# Reading a minibinder's interface with ribosomal protein L7/L12

The target is bacterial 50S ribosomal protein L7/L12.

Target sequence: MKELTLKLSVDEVNLILEGLGNMDFKTVFALVNKIQTQAEDQLKENVQKPQPGSVKAPPADAGGVDPK

Starting minibinder: NNSGLSAATIVRILAFMVKFFRRLKIKAKRKGVSEKILEEVFVDYGSELFDRLKRRNSPPSDKELERLMGELARDVLREALERKKKSN

Folding the sequences together gives this model.
């Protein structure tokens, strides 16, 4: 298998997408689709899934750079 | 740049088109169109739309994007179904 798994912040993923948005649509469409899908799926899972040991999201509305 | 759109706006448009394509895949699957054919047609038609949107002086609203993507989807589905018929 020749796939990689990377750890990136939301801000880093958005920066990558900004770079790709300046390239030709045909060149980047499949890659952008893959990145966006994986990021969205992981963000949904991480937000809703990971608080069994922490009471609930300790910062009520974290503020800062929420991707909304 | 010679566009009036920020990088963030360009990413917003691109993300909108990608999310729309995911919805279109579901409809196309119900019509028996392969994902490969659908993607090829969508990328061809979407490239022209994306280039046109990047040349705008002001960002399109989400309402305008939804309308333009609806028009695009009809053309893409029609062409993809035509290619499917010709391959049979």
């Amino acid at each position: 298998m020749k796939e990689l798994t990377l750890k990136l912040s939301v801000d880093e993923v958005n920066l990558i997408l900004e770079g790709l948005g300046n390239m030709d649509f045909k060149t980047v469409f499949a890659l952008v689709n893959k990145i966006q899908t994986q990021a969205e799926d992981q963000l949904k899972e991480n937000v809703q899934k990971p608080q069994p040991g922490s009471v609930k999201a300790p910062p009520a509305d974290a503020g800062g750079v929420d991707p909304k | 740049n010679n566009s009036g759109l920020s990088a963030a706006t360009i990413v917003r448009i691109l993300a909108f088109m990608v999310k729309f394509f995911r919805r279109l895949k579901i409809k196309a699957k119900r019509k028996g169109v392969s994902e490969k054919i659908l993607e090829e047609v969508f990328v061809d038609y979407g490239s022209e739309l994306f280039d046109r949107l990047k040349r705008r002086n002001s960002p399109p609203s989400d309402k305008e994007l939804e309308r333009l993507m609806g028009e695009l989807a009809r053309d893409v589905l029609r062409e993809a179904l035509e290619r499917k018929k010709k391959s049979n």

All structures and outcomes here come from computed predictions, not from measurements of binding.

## Trial 1: A to S at position 15, E to K at position 39, F to L at position 42

Is this variant better, worse or the same as the starting design, our first baseline?

Prediction: Worse. The binder's E39 and F42, in helix 2, rest against target F29, while its A15, in helix 1, grazes target Q36. The variant has no reliable placement. Disturbing the cover over F29 may be responsible, but no swap is isolated.

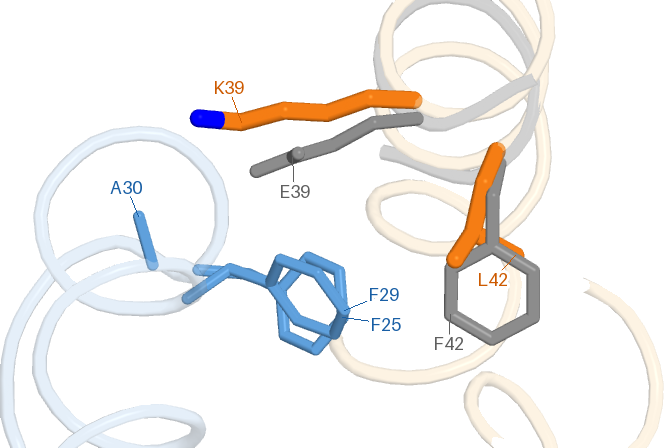
F to L at position 42 and E to K at position 39, overlaid on the earlier pose near target F25, F29 and A30, with old side chains gray, new ones orange and target residues blue. Here and below, any dashes link polar atoms that lie close in one sampled model; the description keeps to bonds found in a majority of the models.

## Trial 2: I to L at position 10, V to Y at position 18

What do these swaps do to binding?

Prediction: They weaken it. In the baseline, binder I10 lies against target G21, and binder V18 against target F29 and N33. The variant's position is uncertain. Tyrosine may be too large for valine's space, though leucine's different branching could also matter.

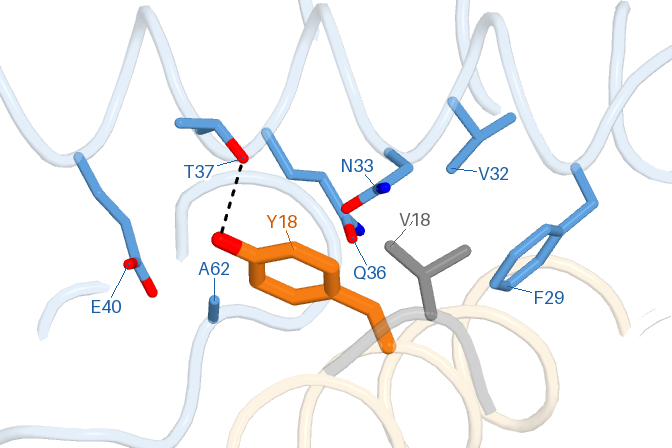
V to Y at position 18, with target F29, N33 and nearby residues.

## Trial 3: F to M at position 21

What is the consequence for binding?

Prediction: None. Binder position 21 goes from packing against target F29 to merely brushing it, and binder E39 loses that contact too. The binder's M17 now reaches the ring, which may compensate. The baseline stays.

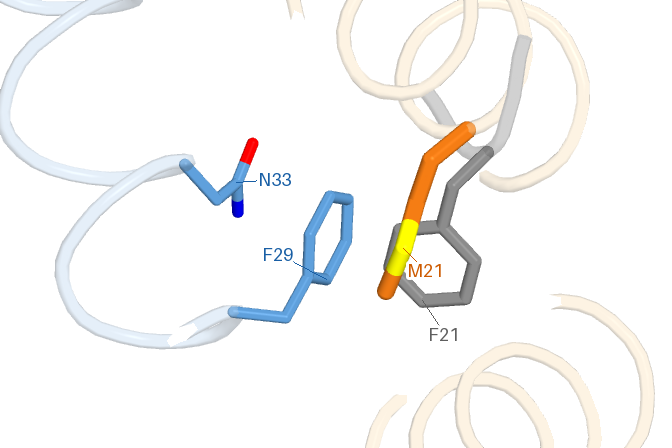
F to M at position 21, with target F29 and N33.

## Trial 4: A to S at position 15

Is this variant better, worse or the same as the baseline?

Prediction: About the same. Serine's hydroxyl turns a glancing contact with target Q36 into a hydrogen bond, and binder K54 gains one to the backbone of target G21. Such bonds may do little more than replace bonds to water. The swap is dropped, but suspicion for trial 1 shifts toward positions 39 and 42.

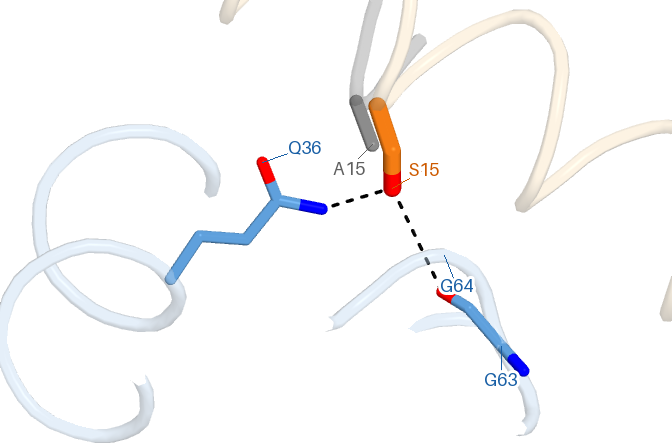
A to S at position 15, with target Q36, G63 and G64.

## Trial 5: A to V at position 15, E to H at position 39, G to V at position 46

What do these swaps do to binding?

Prediction: Nothing notable. The new valines at 15 and 46 turn faint contacts into packing against target Q36 and F25, respectively, while histidine takes over glutamate's contact with target F29. The contacts do not explain the lack of gain, and the baseline stands.

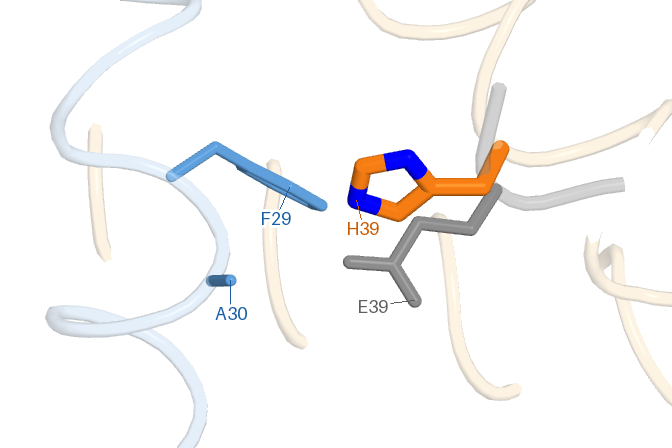
E to H at position 39, with target F29 and A30.

## Trial 6: A to L at position 15

Which word describes the effect on binding?

Prediction: Improvement. Where alanine only skims target Q36, leucine settles against target L17, Q36 and G64. Its longer nonpolar side chain probably buries surface that alanine, serine and valine cannot reach. This becomes the baseline.

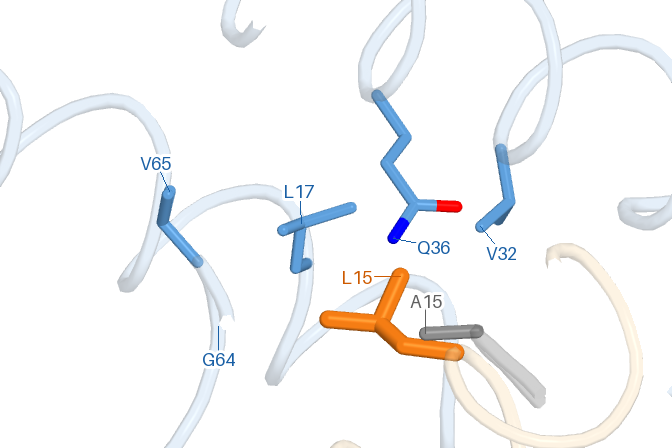
A to L at position 15, with target L17, V32, Q36, G64 and V65.

## Trial 7: M to R at position 17, R to L at position 22, K to L at position 54

Does this variant bind better, worse or the same?

Prediction: Far worse, with no dependable bound arrangement. Binder M17 packs against target F25, so arginine brings charge to a nonpolar contact. Binder R22 hydrogen-bonds to target N33 and T37 and forms a salt bridge with target E40, which leucine cannot do. Binder K54 only skirts target G21, N22 and M23. The blame cannot be apportioned.

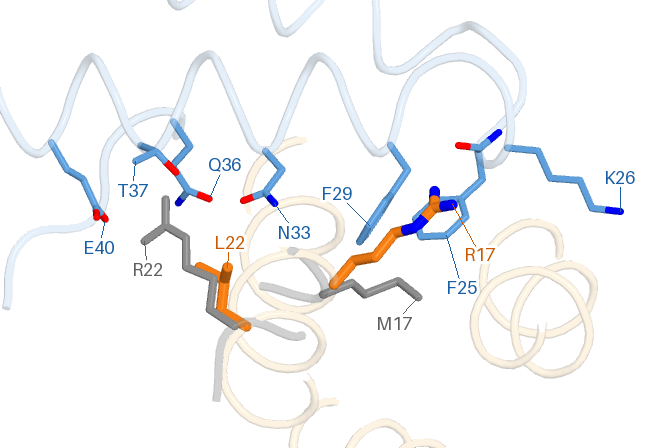
R to L at position 22 and M to R at position 17, overlaid on the earlier pose near target F25, N33, T37 and E40.

## Trial 8: F to Y at position 21, R to K at position 22

What does this pair do to binding?

Prediction: It strengthens binding. Tyrosine keeps an aromatic ring against target F29. Lysine retains the hydrogen bonds to target N33 and T37 and adds one to Q36, while binder F42 gains contact with target F25. These gains apparently outweigh the loss of salt bridges from binder positions 19 and 22 to target E40. Both swaps enter the baseline, with neither separately credited.

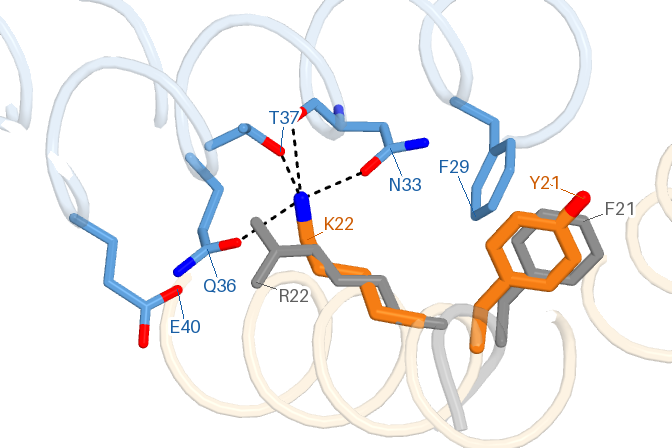
R to K at position 22 and F to Y at position 21, with target F29, N33, Q36, T37 and E40.

## Trial 9: L to V at position 14, K to L at position 19, V to A at position 43

What happens to binding?

Prediction: Decline, and a large one. In the baseline, binder L14 meets target F25 and V32, binder K19 meets target Q36, and binder V43 meets target K26 and F29. The variant cannot be placed with confidence. Shortening two side chains beside the target's aromatic rings may leave gaps, though the swap at 19 could contribute.

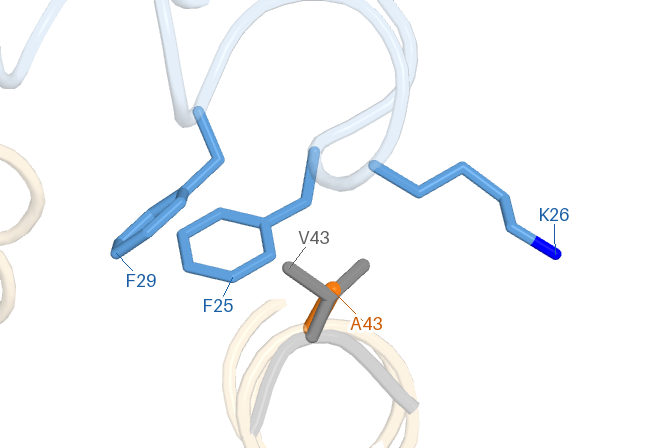
V to A at position 43, overlaid on the earlier pose near target F25, K26 and F29.

## Trial 10: I to N at position 10, L to P at position 15, K to I at position 54

Is this variant better, worse or the same as the baseline?

Prediction: Far worse, and no trustworthy pose emerges. Asparagine makes the contact with target G21 polar. Proline removes the leucine lying against target L17 and Q36 and may kink helix 1. Isoleucine cannot supply lysine's hydrogen bond to the target's G21 backbone. Any of these could hurt.

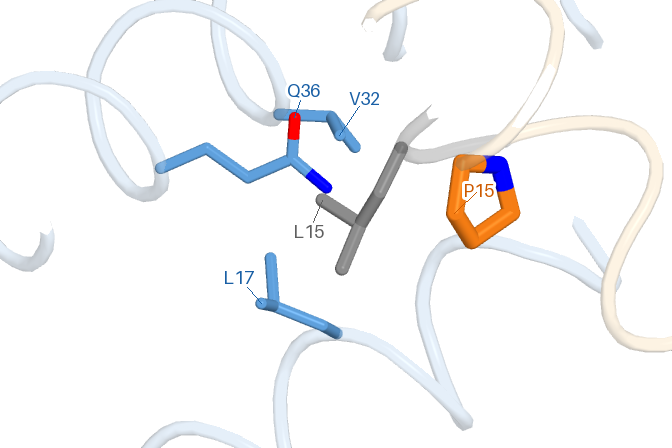
L to P at position 15, with target L17, V32 and Q36.

## Trial 11: N to S at position 1, L to A at position 24, E to M at position 39

What do these swaps do to binding?

Prediction: They strengthen it. Methionine keeps glutamate's contact with target F29 and extends to A30, offering a flexible, uncharged partner for this nonpolar patch. The binder also shifts: its M17, V18 and Y21 gain target F29, Q36 and N33, respectively, while its L15, K19 and F42 lose target L17, Q36 and F25. Positions 1 and 24 make no lasting target contact but could act indirectly. All three swaps carry forward.

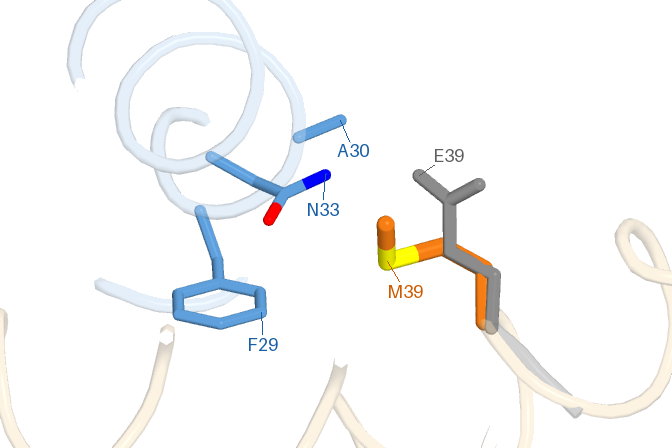
E to M at position 39, with the old binder overlaid on the new pose near target F29, A30 and N33.

## Trial 12: F to D at position 42

Which word describes the effect on binding?

Prediction: Decline, a steep one. Phenylalanine packs against target F29, whereas aspartate scarcely reaches F25 or F29. Binder M17 loses F29 as well. A short, charged side chain seems a poor replacement for a large nonpolar one here, and the leucine of trial 1 may also have been too small.

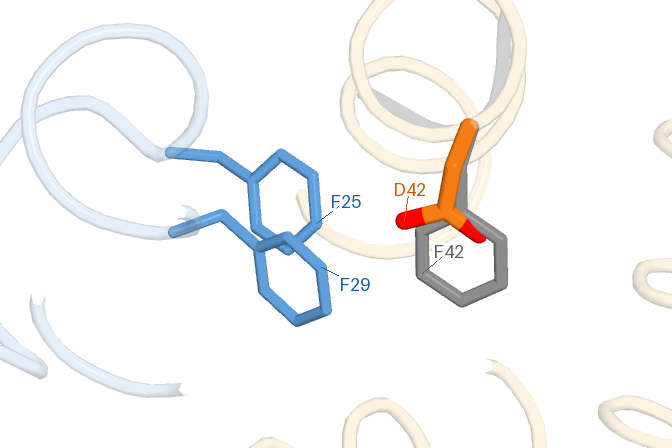
F to D at position 42, with target F25 and F29.

## Trial 13: V to K at position 11

Does this variant bind better, worse or the same?

Prediction: About the same. Lysine touches target L17 and E18 just as valine does, probably through its hydrocarbon stem, but forms no salt bridge with E18. Binder K22 gains packing against target T37. The baseline keeps valine.

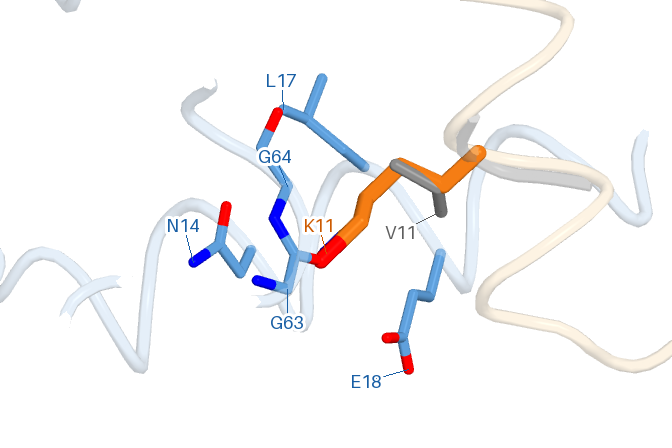
V to K at position 11, with target N14, L17, E18, G63 and G64.

## Trial 14: M to F at position 39

What does this swap do to binding?

Prediction: It weakens binding sharply. Phenylalanine keeps target A30 but loses F29, and a new hydrogen bond from binder K22 to target T37 does not compensate. Glutamate, histidine and methionine all reach F29 from here, so the larger rigid ring probably fits poorly.

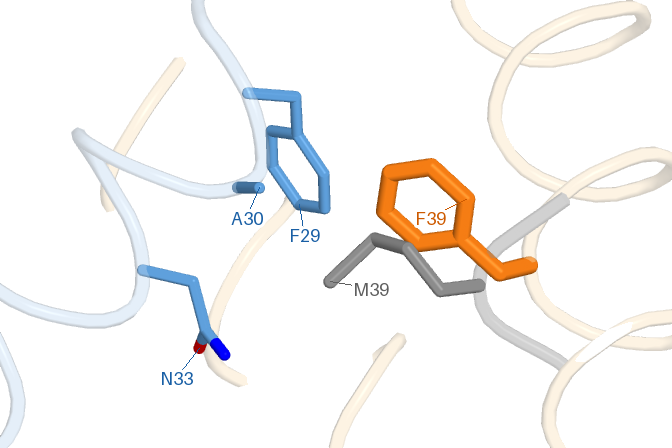
M to F at position 39, with target F29, A30 and N33.

## Trial 15: A to P at position 7, M to F at position 17, V to K at position 43

What is the consequence for binding?

Prediction: Improvement. Proline keeps alanine's contact with target E18, near the start of helix 1, where helices tolerate it best. Phenylalanine meets target F25 and F29 as methionine does, perhaps more snugly. Lysine retains target K26 but gives up valine's contacts with both rings. The contacts do not single out a cause, and all three swaps join the baseline.

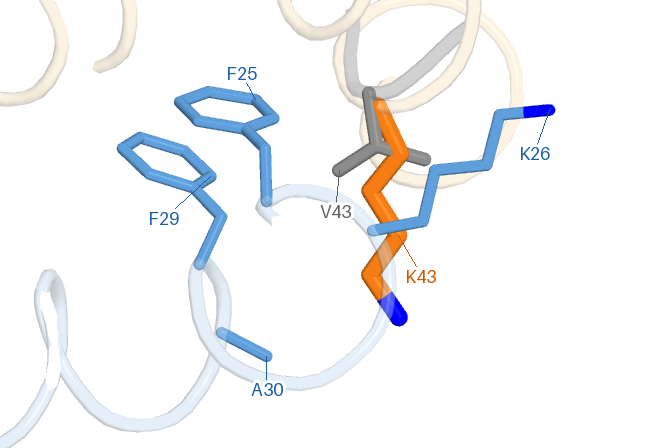
V to K at position 43, with target F25, K26, F29 and A30.

## Trial 16: D to E at position 44

Is this variant better, worse or the same as the baseline?

Prediction: About the same. Aspartate forms a salt bridge with target K26, while the longer glutamate hardly meets it. The bridge appears to contribute little. Aspartate stays.

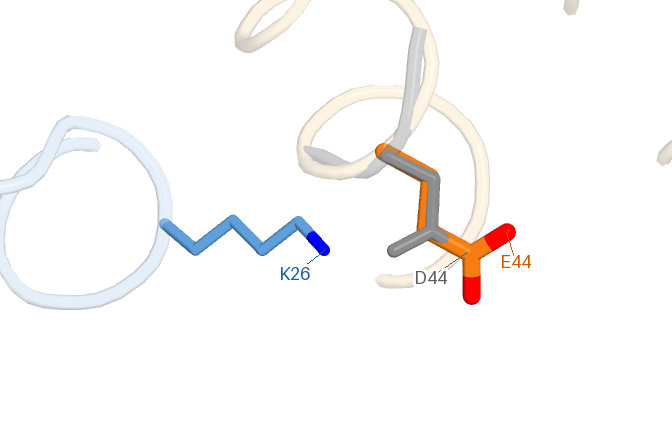
D to E at position 44, with target K26.

## Trial 17: K to A at position 86

What does this swap do to binding?

Prediction: Nothing notable. Neither residue makes sustained target contact from this position in helix 3, which likely explains why the charge is dispensable. The baseline is unchanged.

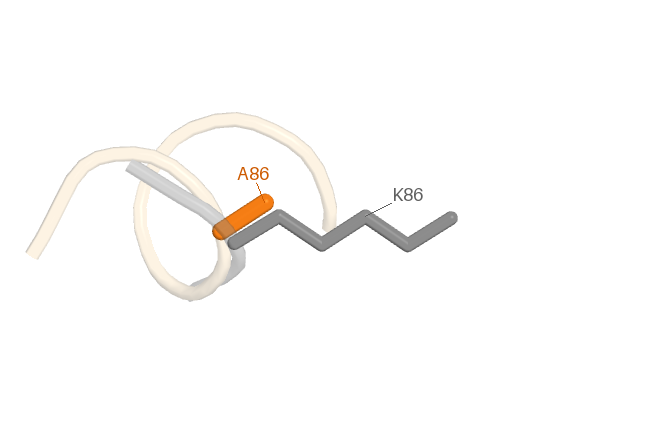
K to A at position 86, with no target residue close enough to draw.

## Trial 18: R to M at position 56

What is the effect on binding?

Prediction: None. This binder loop position has no regular contact with the target, whether charged or nonpolar. Arginine remains.

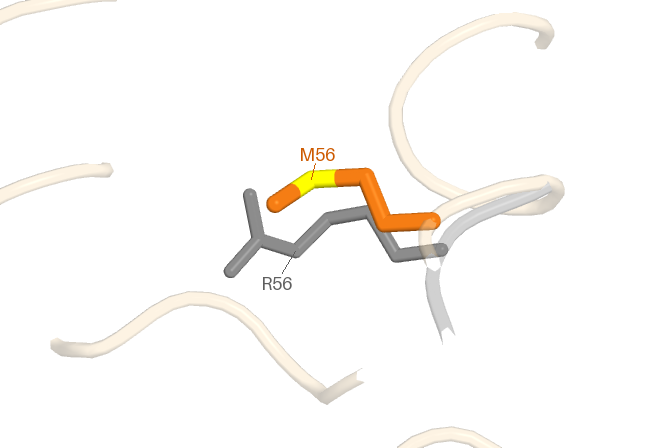
R to M at position 56, with no target residue close enough to draw.

## Trial 19: S to N at position 3, D to E at position 44

Does this variant bind better, worse or the same?

Prediction: About the same. Binder position 3, in a loop, stays clear of the interface, and glutamate again loses the salt bridge to target K26 without evident cost. Neither swap is kept.

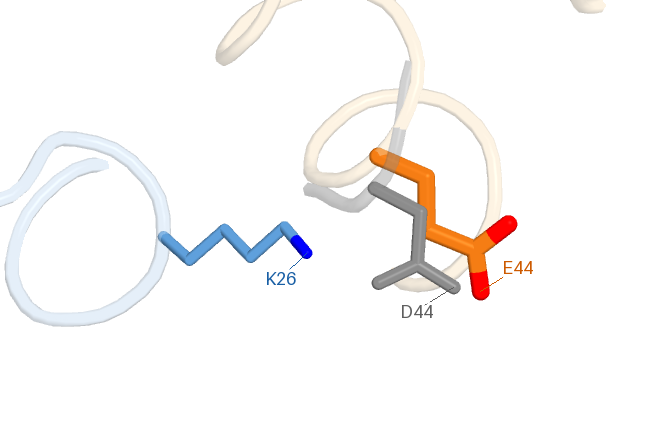
D to E at position 44, with target K26.

## The final design

The best design is the trial 15 variant, which combines the swaps from trials 6, 8, 11 and 15. It is predicted to bind far better than the start, with a confidently modelled interface.

Final sequence: SNSGLSPATIVRILLFFVKFYKRAKIKAKRKGVSEKILMEVFKDYGSELFDRLKRRNSPPSDKELERLMGELARDVLREALERKKKSN

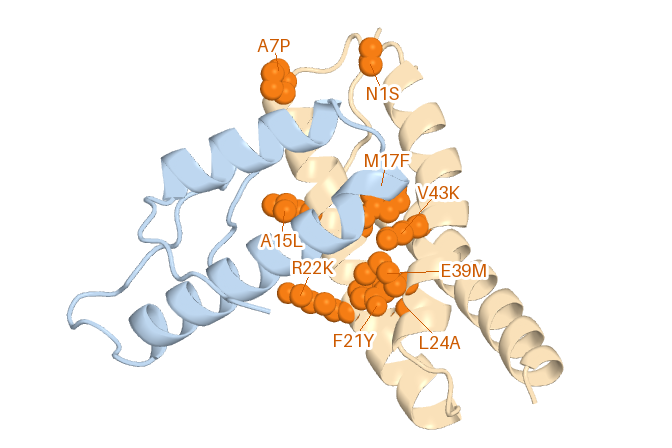
The whole final complex, with the target pale blue, the binder pale orange and side chains that differ from the start shown as orange spheres.

## What this target wants

The predictions favor close, largely nonpolar packing around target F25 and F29. Binder L14, F17, V18, Y21, M39, F42 and F50 supply it. The clearest single-swap evidence supports leucine's reach at 15, beside target Q36, a large nonpolar side chain at 42, and flexible methionine over phenylalanine at 39.

At the edges, binder P7, I10 and V11 cover target L17, E18 and G21. Binder K22 offers a long positive side chain to target T37 and E40, forming a salt bridge with E40 in the final model, and binder K54 hydrogen-bonds to the target's G21 backbone. Binder K43, D44 and S47 meet target K26, although the salt bridge from 44 looks optional.

The predictions argue against aspartate at 42 and phenylalanine at 39. Less certainly, because these swaps come in groups, they discourage shrinking 14 or 43, putting proline at 15, charge at 17 or bulk at 18, and making 22 or 54 nonpolar.